# Tuning a minibinder against a Bacteroidales AAA family ATPase

The starting design was a 92-residue minibinder modelled against an AAA family ATPase from Bacteroidales.

Target sequence: MIFSLFGMYVDVEVRTPKGRVDVVMRTIHTLYVIELKLDKSADSALAQINLKNYPERFVLCGLPVVKVGINFDSESHTLSDWIIEG

Starting design: PNIKVKSSSLYDELSPSDRRIYLATLAAGILLAVVLVREEPDTVNPRRTGEEFVREMKAEYERRGLLSPDVKRIVDEVGRYVAEIIEKALAQ

Here is the predicted structure of the unmutated complex.
Amino acid sequence: MIFSLFGMYVDVEVRTPKGRVDVVMRTIHTLYVIELKLDKSADSALAQINLKNYPERFVLCGLPVVKVGINFDSESHTLSDWIIEG
Amino acid sequence: PNIKVKSSSLYDELSPSDRRIYLATLAAGILLAVVLVREEPDTVNPRRTGEEFVREMKAEYERRGLLSPDVKRIVDEVGRYVAEIIEKALAQ
């Protein structure tokens, strides 16, 4: 499911059992990319952010990149951990 | 940052398709909070941001034909998380 909101490019892929959600947004200063994993880890979410999966207008803009990796634990209903790099 | 947020049991009550919407809405809300805290820390208002997020997400899901009662609950819950995340981040 792909849509735009607040200038954000949203690409949602939730796979059983390895759900994945990613969102990208570009400001005039920075390209932000978030990856959310289901029942994995924040480190694995961060490591899986691959800028080649996004439209070139976001990837080739030359802006600094901030990456956010997040994990949701479906059994405890917890954002178990999250990491910001950049 | 060490900001932890515990969600409600709403996720368990959702259909598989609405669970995807839950995770998408959550990711979008967190990214919005991160962006505003980093780029507008002196002017961002946590409560107003949460309210604007709810309004814009409901409008977008309505345009897509996705705004069911459960999706309304999802957006309301995530809007509260957006406000909470911003408040906690600004207090650091």

The binder's first helix lay across the target's β-strands, presenting L23, L26, A27, I30 and L31 to a largely hydrophobic surface. A short binder strand paired with the backbone of target H77 and L79, while the second helix rested against target F3, L5 and F6.

All structures and outcomes here were computed from predicted interfaces, not measured. Each step mutated the best design so far, called the working design. Residues belong to the binder unless identified as the target's.

## Step 1: L23Y, E60R, R64Y

Judged against the starting design, the L23Y, E60R and R64Y variant had a far looser predicted hold. L23 had packed against target L36 and F72, where tyrosine may have been too bulky, and R64 had hydrogen-bonded to the backbone of target I2. The variant could not be placed reliably, leaving the cause uncertain.

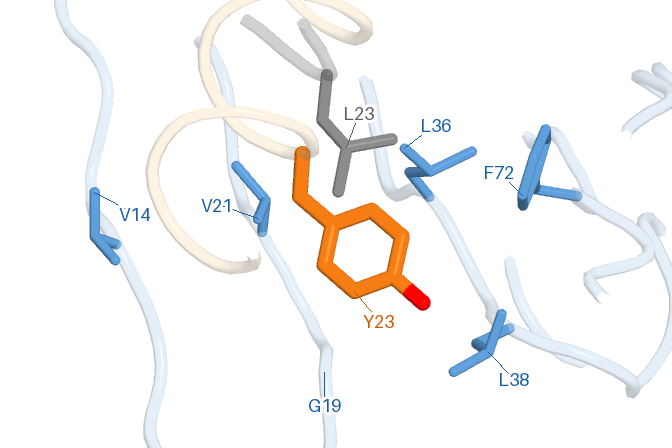
L23Y is shown near target L36 and F72, with the old side chain gray, the new one orange and target residues blue. Throughout, dashed lines are the polar contacts of just the one model drawn; the description keeps to bonds found in a majority of the models.

## Step 2: S7L

Swapping in S7L made the design a stronger predicted binder. Leucine kept serine's backbone pairing with target H77 and added packing against target F72 and L79. Covering these hydrophobic side chains probably outweighed the loss of serine's other hydrogen bond and of V5's bond to target L79. S7L was carried forward.

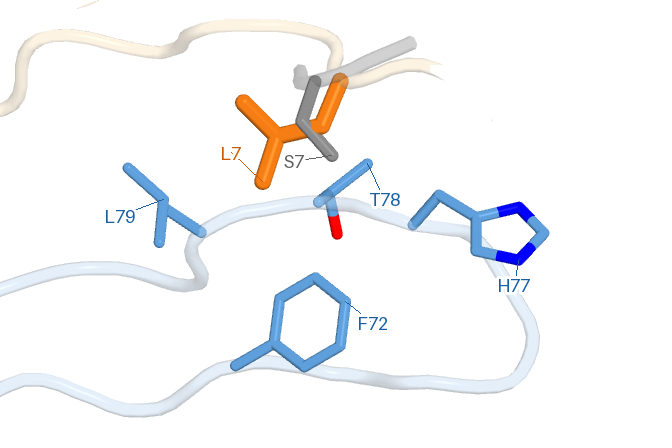
S7L is shown beside target F72, H77 and L79.

## Step 3: L23P, L31F, E39D

Introducing L23P, L31F and E39D sharply lowered predicted affinity. All three altered interface residues of the first helix, and no dependable pose emerged. Proline could have distorted the helix, phenylalanine could have crowded its site, and the shorter aspartate might have missed E39's hydrogen bonds to target T27 and Y32.

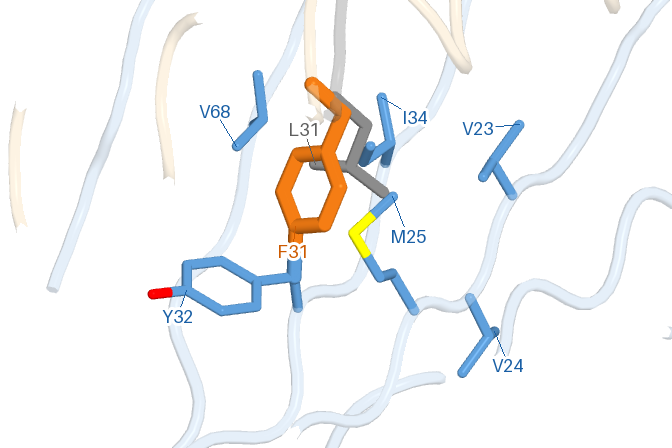
L31F is shown among target V23, M25, Y32 and I34.

## Step 4: I3L, V35K, E39V

With I3L, V35K and E39V, the modelled hold was much looser than the working design's. The new contacts could not be established. V35K put a charge where valine had touched target M8 and Y32, and E39V removed a hydrogen-bonding group, but neither was separable from I3L beside target W82.

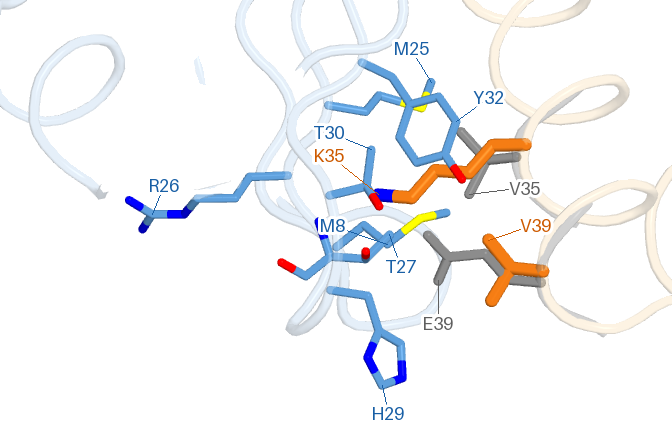
V35K and E39V are laid onto the earlier design's pose near target M8, T27 and Y32.

## Step 5: E52R

Substituting E52R gave a stronger predicted binder. Both side chains packed against target F6, so the direct contact did not explain the gain. Small adjustments elsewhere may have helped: K6 and E56 gained hydrogen bonds to the backbones of target S76 and F6, respectively. E52R joined the working design.

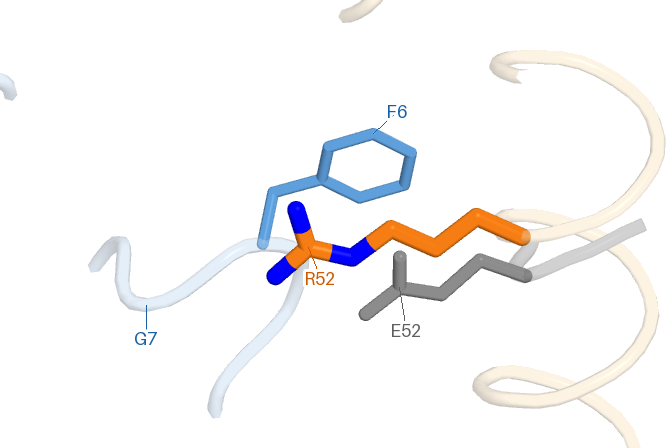
E52R is shown beside target F6 and G7.

## Step 6: N2L, I3V, L32E

Introducing N2L, I3V and L32E lowered computed affinity. L2 reached target I70 and W82, but V3 lost the backbone hydrogen bond and most of the packing with that tryptophan. E32 lost contact with target M25 and set a carboxylate against target F6, probably a poor match for an aromatic ring.

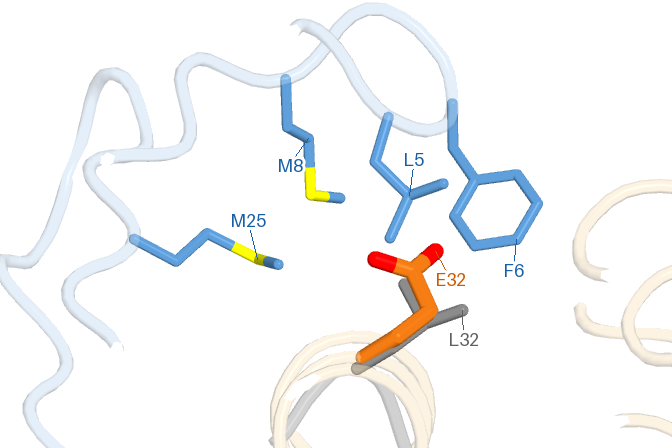
L32E is shown near target L5, F6, M8 and M25.

## Step 7: K4T

The K4T variant's predicted hold was neither appreciably firmer nor looser, and the working design stayed unchanged. Lysine had only grazed target L79, and threonine merely brushed target T78, L79 and S80, consistent with a peripheral loop position.

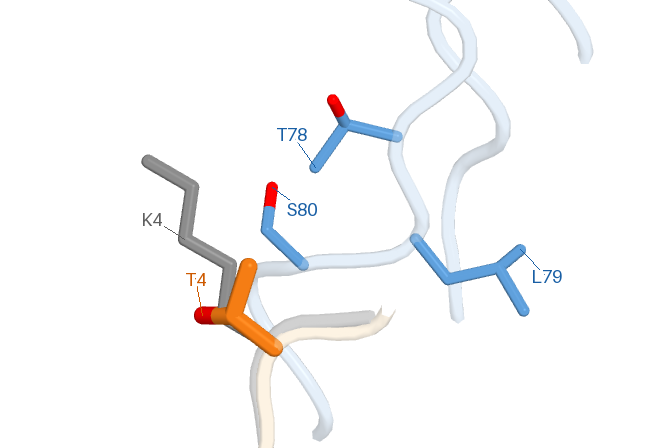
K4T is shown alongside target T78, L79 and S80.

## Step 8: E60P

Swapping in E60P left an about equally good predicted binder and was not retained. Proline kept glutamate's contact with target F3. E56 and M57 lost contact with target L5, perhaps offset by new packing along the first helix.

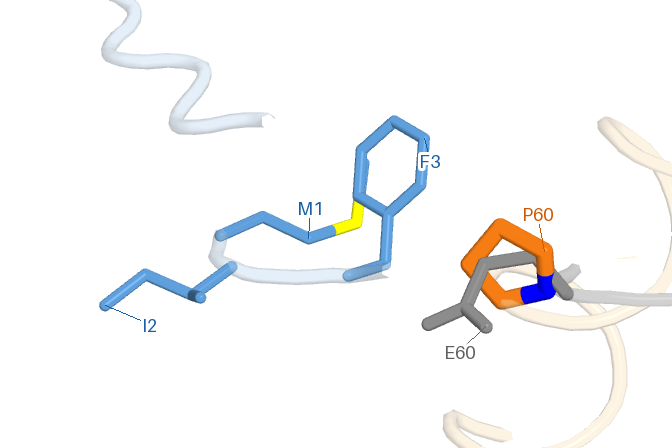
E60P is shown near target M1, I2 and F3.

## Step 9: K4T, S15N, V35A

Introducing K4T, S15N and V35A raised predicted affinity. T4 now packed against target S80, while position 15 still made no consistent contact. A35 retained target Y32 but gave up target M8, and L32 gained target L5 and M8, suggesting that the smaller alanine made room. K4T alone had changed little, so the benefit presumably involved the other mutations or their combination. All three were carried forward.

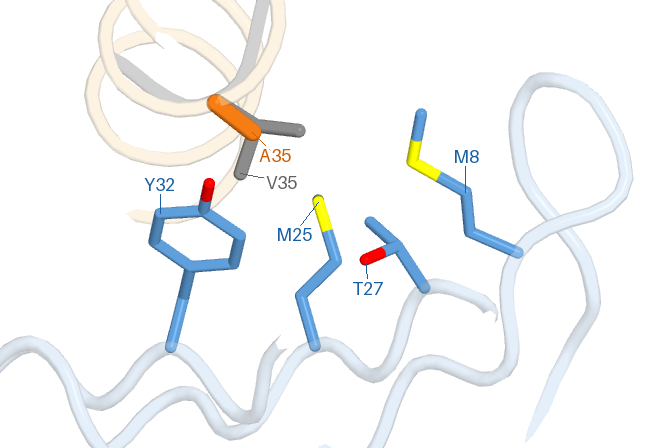
V35A is shown facing target M8, M25 and Y32.

## Step 10: R20E, L23M, L31I

Against the new working design, the R20E, L23M and L31I variant had a far looser computed hold. E20 gained a hydrogen bond to target T16, and M23 exchanged target G19 for target L36. I31 lost target V33 and V68, so its β-branched shape may have fitted less well, although its effect was not isolated.

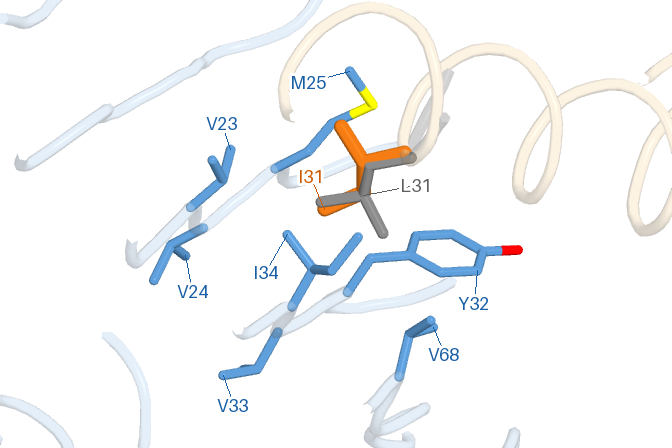
L31I is shown among target Y32, V33, I34 and V68.

## Step 11: A24M, A35R, R38K

Swapping in A24M, A35R and R38K left a much weaker predicted binder. K38 preserved arginine's contacts, and M24 packed against target V12 and E13. R35 extended to target M8, M25 and T27, while L32 lost target M8 and E39 lost its hydrogen bond to target T27. The long arginine may have displaced its neighbors.

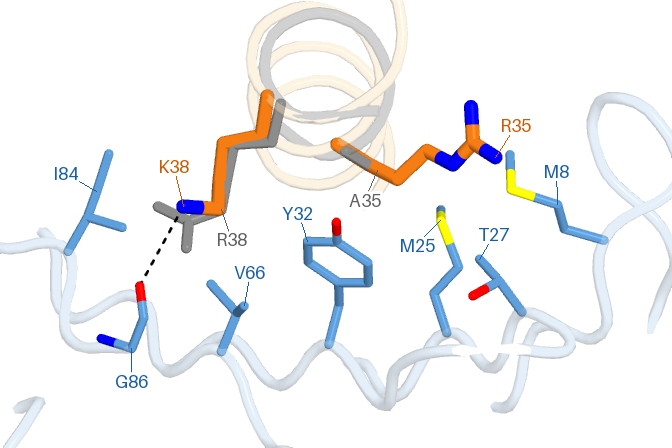
A35R and R38K are shown with target M8, T27, Y32 and V66.

## Step 12: I3V, L31F, E60K

Introducing I3V, L31F and E60K greatly lowered modelled affinity. V3 kept its backbone hydrogen bond to target W82 but no longer packed against it. F31 gained target V24 while losing target V33 and V68. These hydrophobic losses plausibly outweighed K60's new hydrogen bond to the backbone of target S4.

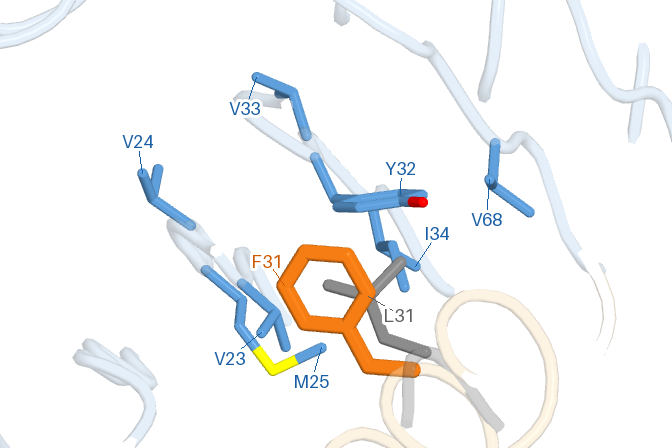
L31F is shown with target V24, V33 and V68.

## Step 13: A27I

The A27I variant's predicted hold was far looser than the working design's. Alanine had fitted against target V21 and L36, and isoleucine additionally touched target V23 and I34. However, Y22 lost target F72, and P1 lost target W82 and I84. Extra bulk beneath the helix probably disturbed the binder's seating.

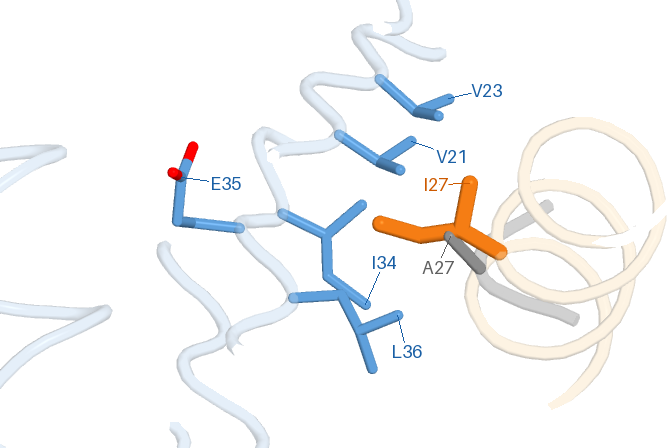
A27I is shown against target V21, V23, I34 and L36.

## Step 14: T4I, A24R, A28R

Substituting T4I, A24R and A28R gave a far weaker predicted binder. I4 lost target S80, R24 made only glancing contacts, and R28 pressed against target V23. Long, charged side chains were probably ill suited to the valine-rich surface that both alanines had skimmed.

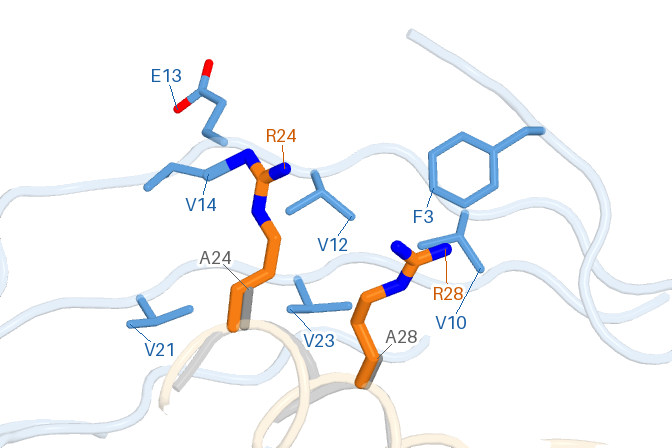
A28R and A24R are shown near target E13, V21 and V23.

## Step 15: L36S, Y61M, R64P

Introducing L36S, Y61M and R64P steeply lowered expected affinity. M61 gained target F3, but S36 lost leucine's packing against target F6. P64 surrendered both the contact with target M1 and the hydrogen bond to the backbone of target I2. Either substitution could have loosened the cover over the target's N-terminal segment.

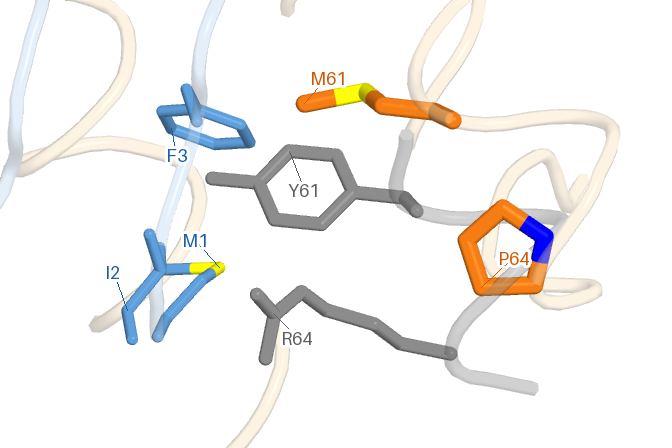
R64P and Y61M are shown beside target M1, I2 and F3.

## Step 16: T4V, L23T, A35Q

With T4V, L23T and A35Q, the modelled hold was much looser. V4 touched target T78 instead of target S80, and the shorter, polar T23 lost target G19 and F72. Q35 reached the same residues as arginine had in step 11. Lost packing at position 23 and crowding at 35 were both plausible causes.

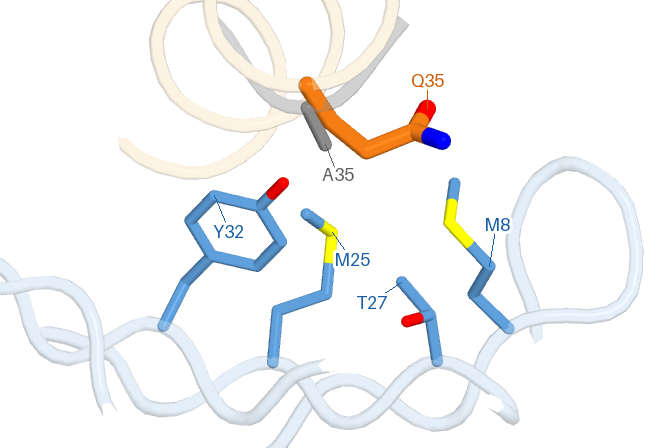
A35Q is shown facing target M8, M25, T27 and Y32.

## Step 17: E60I

Swapping in E60I left a weaker predicted binder. Isoleucine kept the contact with target F3, while L32 lost target M25 and V34 lost target V68. Removing the charge was an unlikely explanation by itself, since proline had been tolerated here, and the local contacts offered no clear alternative.

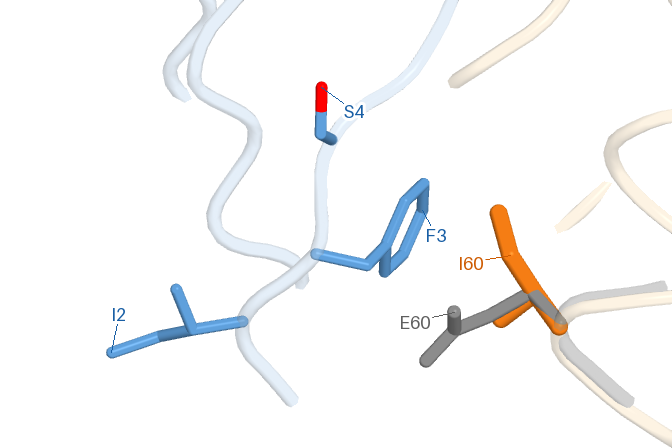
E60I is shown near target I2, F3 and S4.

## The resulting design and the target's preferences

The best design came from step 9 and carried K4T, S7L, S15N, V35A and E52R. Its predicted binding was far better than the starting design's, and its interface was modelled with confidence.

Final design: PNITVKLSSLYDELNPSDRRIYLATLAAGILLAVALVREEPDTVNPRRTGERFVREMKAEYERRGLLSPDVKRIVDEVGRYVAEIIEKALAQ

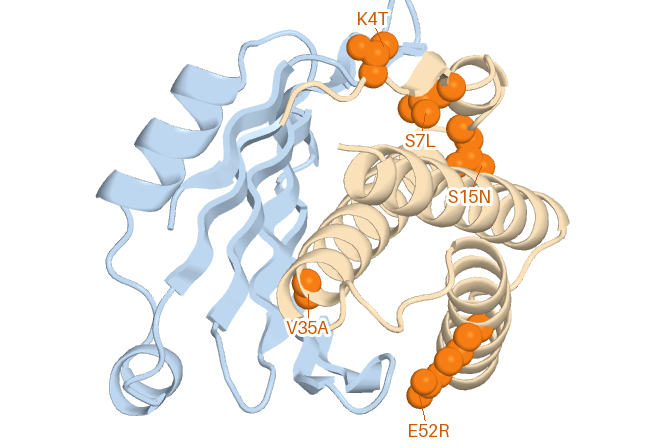
The final complex shows the target in pale blue and the binder in pale orange, with side chains that differ from the start as orange spheres.

The predictions favored a close-fitting hydrophobic helix across the target's strands, with leucines at 23, 26, 31, 32 and 36, isoleucine at 30, and small alanines at 27 and probably 35. At its end, R38 and E39 supplied hydrogen bonds. On one flank, the favored arrangement combined backbone strand pairing with I3 against target W82 and leucine at 7 against target F72 and L79. On the other, R52, E56 and R64 engaged the target's N-terminal segment.

The predictions disfavored isoleucine at 27 and, less severely, at 60. Combined mutations also suggested avoiding long or charged side chains at 24, 28 and 35, replacements for the interface leucines, shortening I3, and removing the hydrogen-bonding groups of E39 or R64.